A helical minibinder against a Streptomyces DUF2493 protein

A surface that mixes hydrocarbon with charge poses two problems at once: a partner must cover the nonpolar groups while leaving the charged ones paired or in water. The site on this DUF2493 domain-containing protein from Streptomyces was such a surface, with aliphatic and aromatic side chains bordered by arginines and polar loops.

Target sequence: MTDSHSRVLICGSRRWPWPDTITTLLDRAANRHGNDLVVIEGAGTGAASAAHHWCTHHDLPAWRHRCHPLTPAPGRRTRTRCWSEAERNQRILHDEGPRLVIAFHENFHPDHPGSTNDMCRRALTLGVPVWLVPTADPDKGMWLDTRHYTGQHTRHPDPPNPTATIQPAIPETNVARTPMEPSPATPTTSP

Starting binder, 64 residues long: MKKLTISQQAFDVLLDYALAIAKLERALSETSSKKRRKYLRKQIRNATKYRYRQARILERKAAQ

All structures and effects on binding described here were computed by a predictive model, and none was measured in a laboratory.

In the binder's first helix, A10, F11, L14 and L15 covered a patch that included the target's L25, L100, I102 and W131. Binder residues D12 and D16 formed salt bridges with target R32, and E25 with target R99. The second helix reached the target's P129, W143 and R147. A script chose substitutions in the binder, and each variant was ranked against the reference, meaning the best design up to that point.

When L14→K and A55→G were introduced into the starting design, predicted binding declined steeply, and no reliable complex emerged. L14 had rested against the target's L100 and W131, and A55 against its W143. Burying a lysine is costly and glycine loosens a helix, so either could have been responsible.

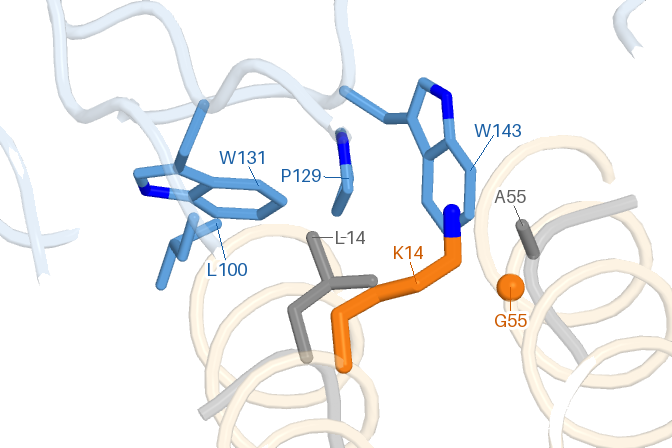
L14→K and A55→G are overlaid on the earlier pose near target L100, W131 and W143, with old side chains gray, new ones orange and target residues blue. In every panel, a dashed line is a polar contact in that particular model; the description keeps to bonds found in a majority of the models.

For the binder carrying A22→M, I44→M and R45→K, the modelled association was favored over the reference. A22 had touched the target's S4 and R99, whereas the longer methionine, in a shifted pose, reached its H5, R7 and R99. M44 met target P162 where isoleucine had made no lasting contact, and position 45 stayed out of the interface. Added packing by either methionine may explain the gain. All three substitutions were carried forward.

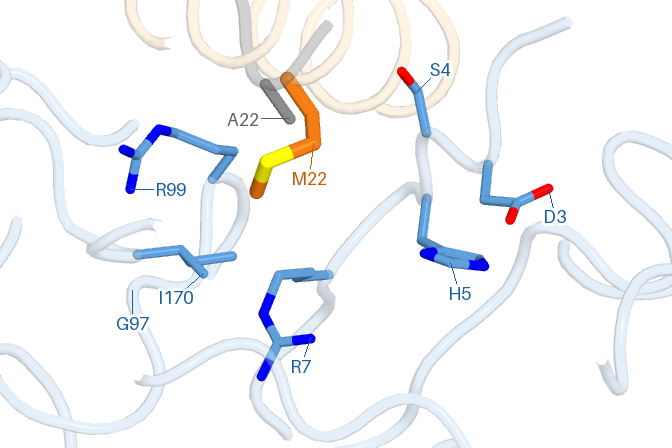
A22→M is shown beside target S4, H5, R7 and R99.

Applied to this binder, D16→M, Y17→E and Y52→F were predicted to be highly detrimental, leaving its placement uncertain. D16 had bonded to the target's R32 and H33, Y17 had lain against its P129, and Y52 had hydrogen-bonded to its backbone at P157. Methionine and phenylalanine could not replace those polar bonds, and glutamate is a poor cover for a proline ring, so several losses may have combined.

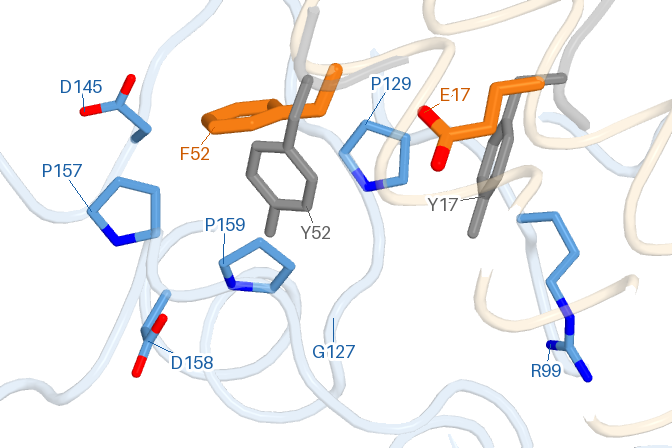
Y52→F and Y17→E are overlaid on the earlier pose near target P129, P157 and P159.

Once D12→W and R41→T were introduced, the design became a weaker binder in the prediction. Tryptophan lay against the target's R28 and R32 but gave up the salt bridges that aspartate had made with both, and binder Q8 lost touch with target R28. R41 had only grazed target T163, and threonine found no regular partner, which made position 12 the likelier cause.

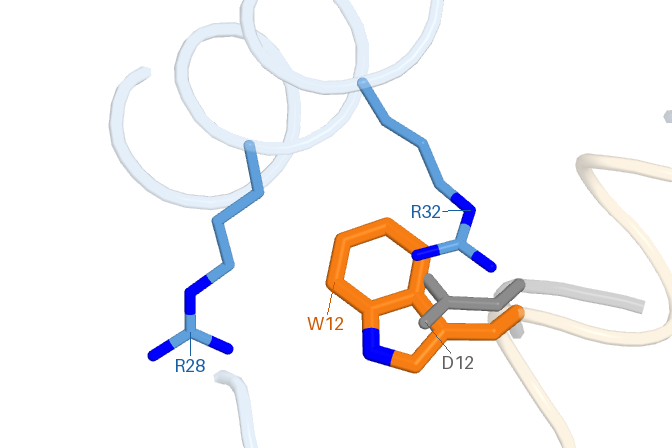
D12→W is shown with target R28 and R32.

The variant with L19→P, T48→E and R51→Q seemed, as modelled, to bind far less strongly than the reference and had no dependable pose. L19 had nestled among the target's S4, H5, S6, H33 and D36, while R51 lay on its P129 and T48 brushed its P162. Proline, which interrupts helical hydrogen bonding, was the chief suspect, though it was not tested alone.

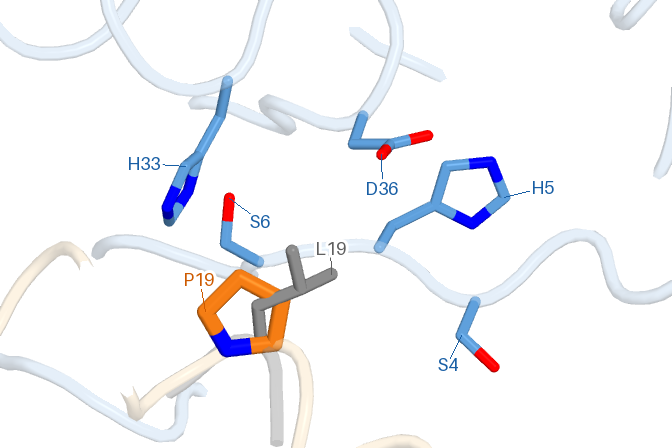
L19→P is overlaid on the earlier pose among target S4, H5, S6, H33 and D36.

In a word, the forecast for D12→E with L14→F was worse, and by a wide margin. No convincing complex was found. Glutamate kept the charge with which D12 had engaged target R28 and R32, but at greater length. Phenylalanine put a rigid ring where L14 had fitted against target L100, P129 and W131. Since both preserved chemical class, the trouble was probably one of shape.

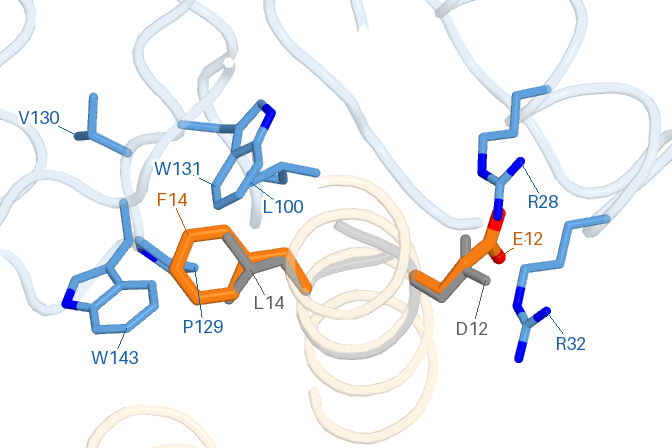
L14→F and D12→E are overlaid on the earlier pose near target R28, R32, L100 and W131.

When L15→F, K23→R and Y52→D were introduced into the reference, computed binding fell sharply, and the binder could not be placed with confidence. L15 had sat against the target's A29 and L100, K23 against its S4, and Y52 against its P157 and P159. Crowding at position 15 and loss of the ring at 52 were both plausible causes.

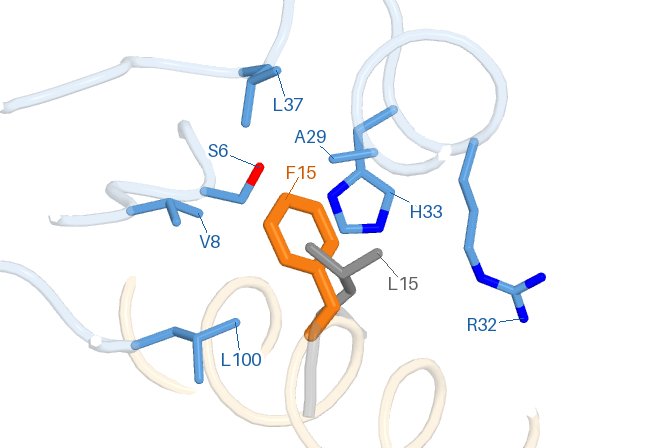
L15→F is overlaid on the earlier pose near target A29, H33 and L100.

For the binder carrying L14→P and Y52→W, the predicted association was strongly disfavored, and the pose was a different one. P14 still touched target L100 and W131 but exchanged P129 for W143. W52 also met target W143, without tyrosine's contacts to target P157 and P159. These contacts alone did not explain so large a decline, although proline may have distorted the first helix.

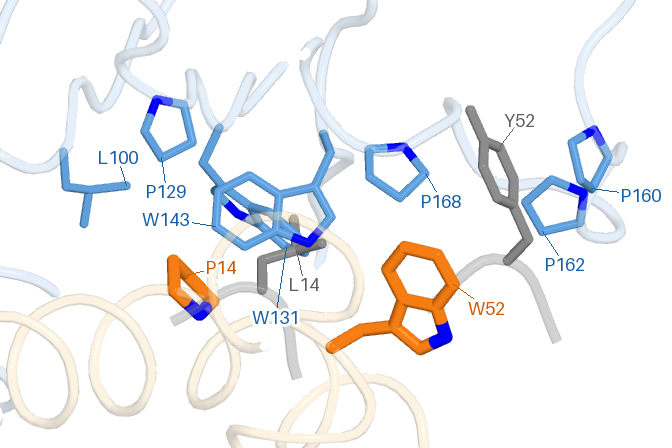
L14→P and Y52→W are shown with target L100, P129, W131 and W143.

Applied together, D16→H, A18→S and R51→K were predicted to be very harmful to binding, and no trustworthy pose remained. Histidine removed the carboxylate that had engaged target R32 and H33. Serine added a hydroxyl where alanine had met target S6 and R99, and lysine replaced the arginine on target P129. The lost salt bridge offered one explanation, but the three effects could not be separated.

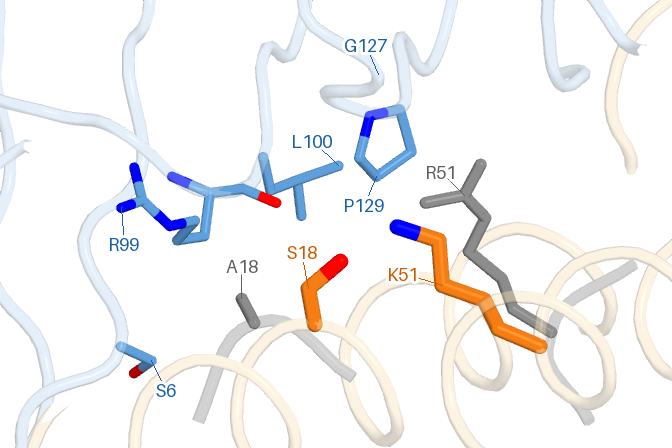
A18→S and R51→K are overlaid on the earlier pose near target S6, R99 and P129.

Once L14→N and L19→F were introduced, the design was expected to be a much weaker binder, with no well-defined position on the target. Asparagine offered a polar amide where leucine had covered target L100, P129 and W131. Phenylalanine may also have been too bulky for the space that L19 had filled between target S6, H33 and D36.

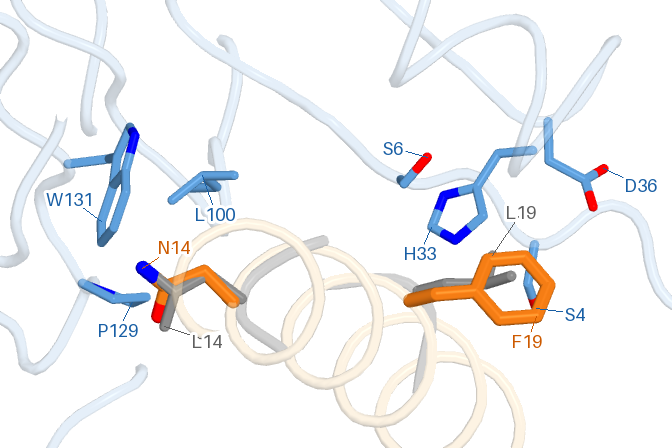
L19→F and L14→N are overlaid on the earlier pose near target H33, D36, L100 and W131.

The Q8→R and R51→G variant appeared in the model to bind much less strongly than the reference, and in a different pose. Q8 had hydrogen-bonded to target D139 while leaning on target R28. Arginine lost that bond and brought its positive charge close to R28, and glycine gave up the contact with target P129. Repulsion and lost packing could both have contributed.

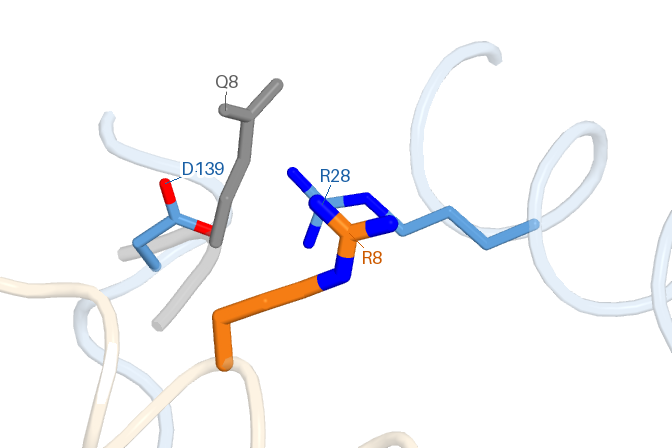
Q8→R is shown with target R28 and D139.

Summed up in a word, the prediction for D12→N with M22→S was better. Asparagine stayed against target R32 but surrendered the salt bridges to it and to target R28. As the pose shifted, serine traded methionine's packing against target H5, R7 and R99 for contact with S4 and a hydrogen bond to the H5 backbone, and binder R51 reached target W143. A small hydroxyl may suit the exposed backbone of this loop, though neither substitution was isolated. Both entered the reference.

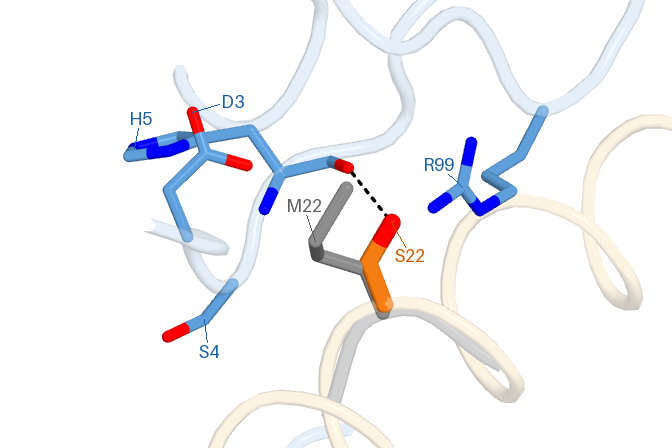
M22→S is shown near target S4, H5 and R99, with the old binder laid onto the new pose.

When N46→F and R51→M were introduced, predicted binding improved. Phenylalanine reached target Q167 from a position that had lacked a stable partner, and methionine kept arginine's contact with target P129, though not with W143. The pose adjusted, bringing binder L15 against target R32 and H33, and binder Y52 against target W143. Better packing across both helices was a reasonable explanation, and the pair was retained.

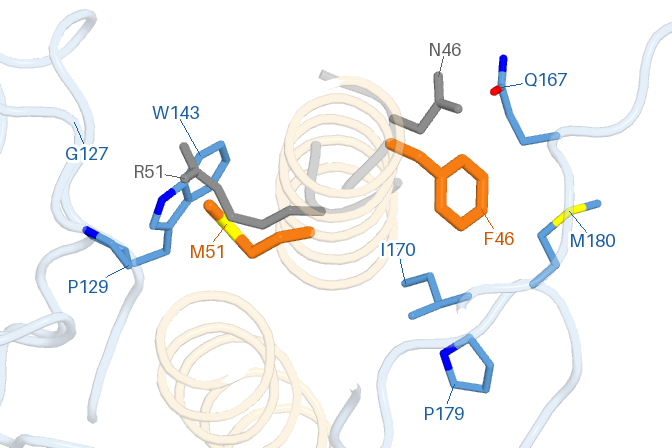
N46→F and R51→M are shown with target P129, W143 and Q167.

For the binder carrying E25→Q and R26→Y, the computed association was on par with the reference. The salt bridge from position 25 to target R99 became a hydrogen bond. Tyrosine kept arginine's contacts with target T2 and S4 and added D3, while binder F46 left target Q167. These exchanges were apparently minor or offsetting, and they were not kept.

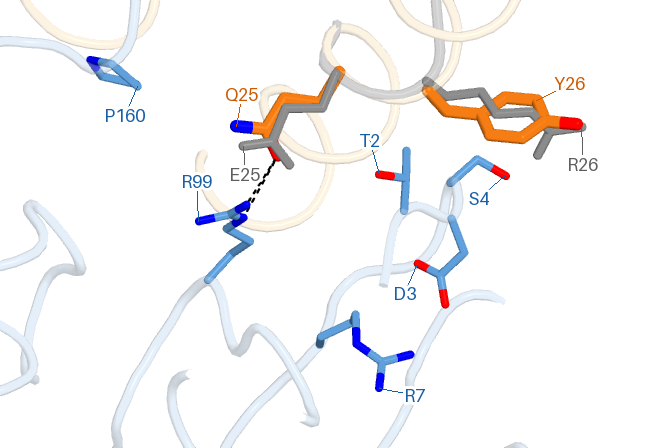
R26→Y and E25→Q are shown with target T2, D3, S4 and R99.

Applied to the same reference, Q8→S and R26→L were predicted to be neutral. Serine lost glutamine's packing but hydrogen-bonded to both target R28 and D139, and leucine took over arginine's contacts with target T2 and S4. A shift brought binder T5 onto target D139 and drew F46 away from target Q167. The new polar bonds may have balanced the losses, and the reference stood.

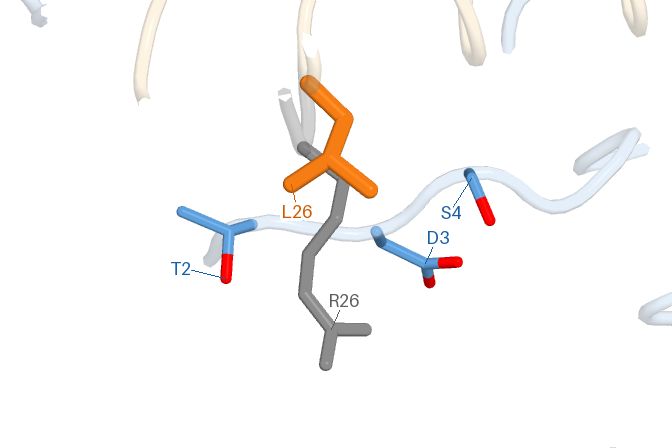
R26→L is shown beside target T2, D3 and S4.

Once M51→S and E59→K were introduced, the modelled design became a weaker binder. Serine did not maintain methionine's contact with target P129. Lysine paired with target D145, whereas glutamate had paired with target R147 and lain against W143. In the shifted pose, binder L14 and F46 also parted from target L100 and Q167, respectively. The replacement salt bridge apparently did not repay the lost packing.

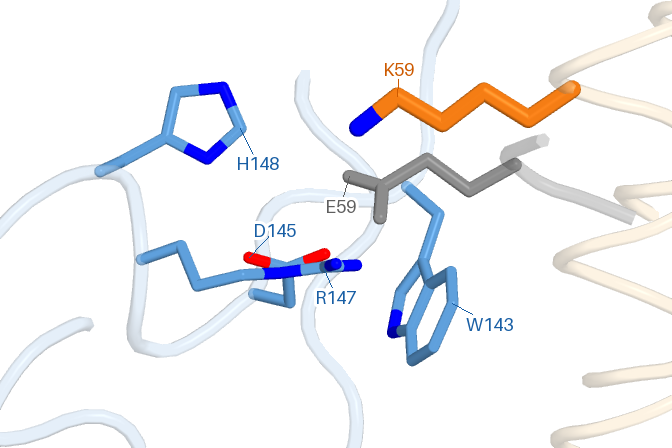
E59→K is shown with target W143, D145 and R147.

The variant with N12→D, S22→M and Y52→K seemed, by prediction, to bind less strongly than the reference. Aspartate regained its salt bridges to target R28 and R32, and lysine stayed on target W143 as tyrosine had. Methionine spread over target S4, H5, S6 and D36 without serine's backbone bond. Meanwhile the pose shifted, binder L19 lost target H5 and S6, and binder D16 lost its bond to target H33. The result agreed with the earlier preference for N12 with S22, although the lysine may have shared the blame.

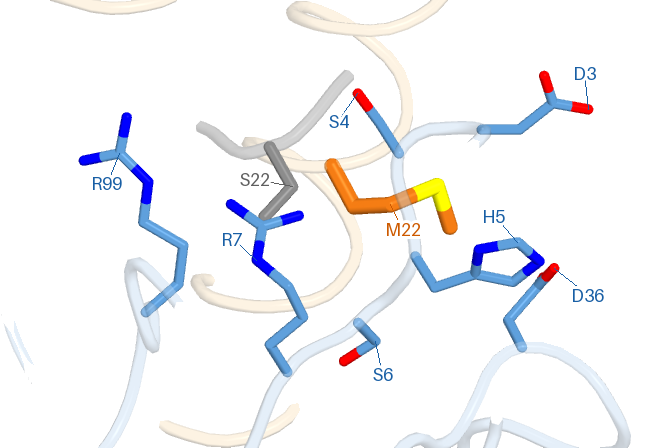
S22→M is shown among target S4, H5, S6 and D36.

Put briefly, predicted binding with Y17→P, E25→D and Q43→L was far worse, and no credible complex was obtained. Y17 had covered target P129, E25 had paired with target R99, and Q43 had touched target I170. A proline within the first helix was the most likely cause, though the shorter acid and the lost amide could also have mattered.

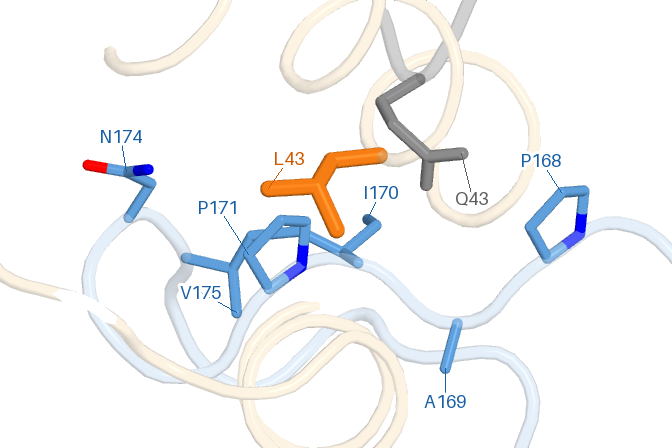
Q43→L is overlaid on the earlier pose near target A169, I170 and P171.

The best design overall was the reference established by N46→F and R51→M, and its predicted binding ranked far above that of the start. It also differed from the start by D12→N, A22→S, I44→M and R45→K, and its interface was modelled with confidence.

Final sequence: MKKLTISQQAFNVLLDYALAISKLERALSETSSKKRRKYLRKQMKFATKYMYRQARILERKAAQ

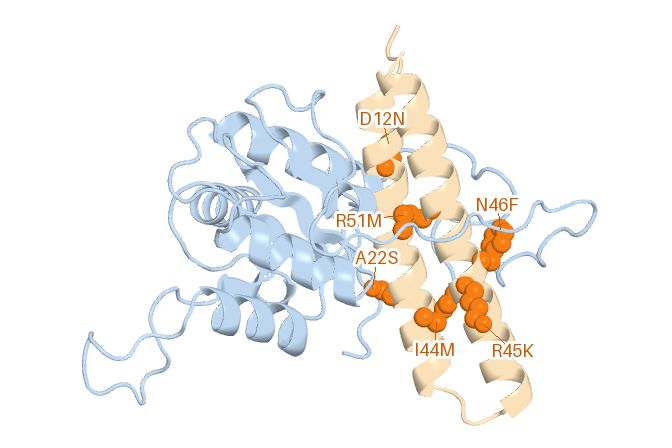
The whole final complex is shown with the target pale blue, the binder pale orange and side chains that differ from the start as orange spheres.

The predictions favored an unbroken first helix with a closely fitted nonpolar face: F11 against the target's L25, I102 and W131, L14 against its L100, P129, W131 and W143, and L15 and L19 beside its H33. Around this core they favored D16 paired with target R32 and H33, a neutral hydrogen-bonding residue at position 8 near target D139, and N12 together with a small S22 at the backbone of target H5. Position 25 accepted glutamate or glutamine opposite target R99, and position 26 tolerated quite different side chains. In the second helix, the preferred arrangement placed F46 at target Q167, M51 on target P129, Y52 and A55 on target W143, and E59 opposite target R147.

The same predictions argued against proline in the first helix, replacement of L14, aromatic bulk at positions 15 and 19, loss of the acid at 16, and positive charge at 8 or 59 near the target's arginines. Because substitutions came in groups and F11 was never varied, each preference remained an inference. Taken together, they suggested that this target favored close fit and well-placed polar bonds over simply adding salt bridges.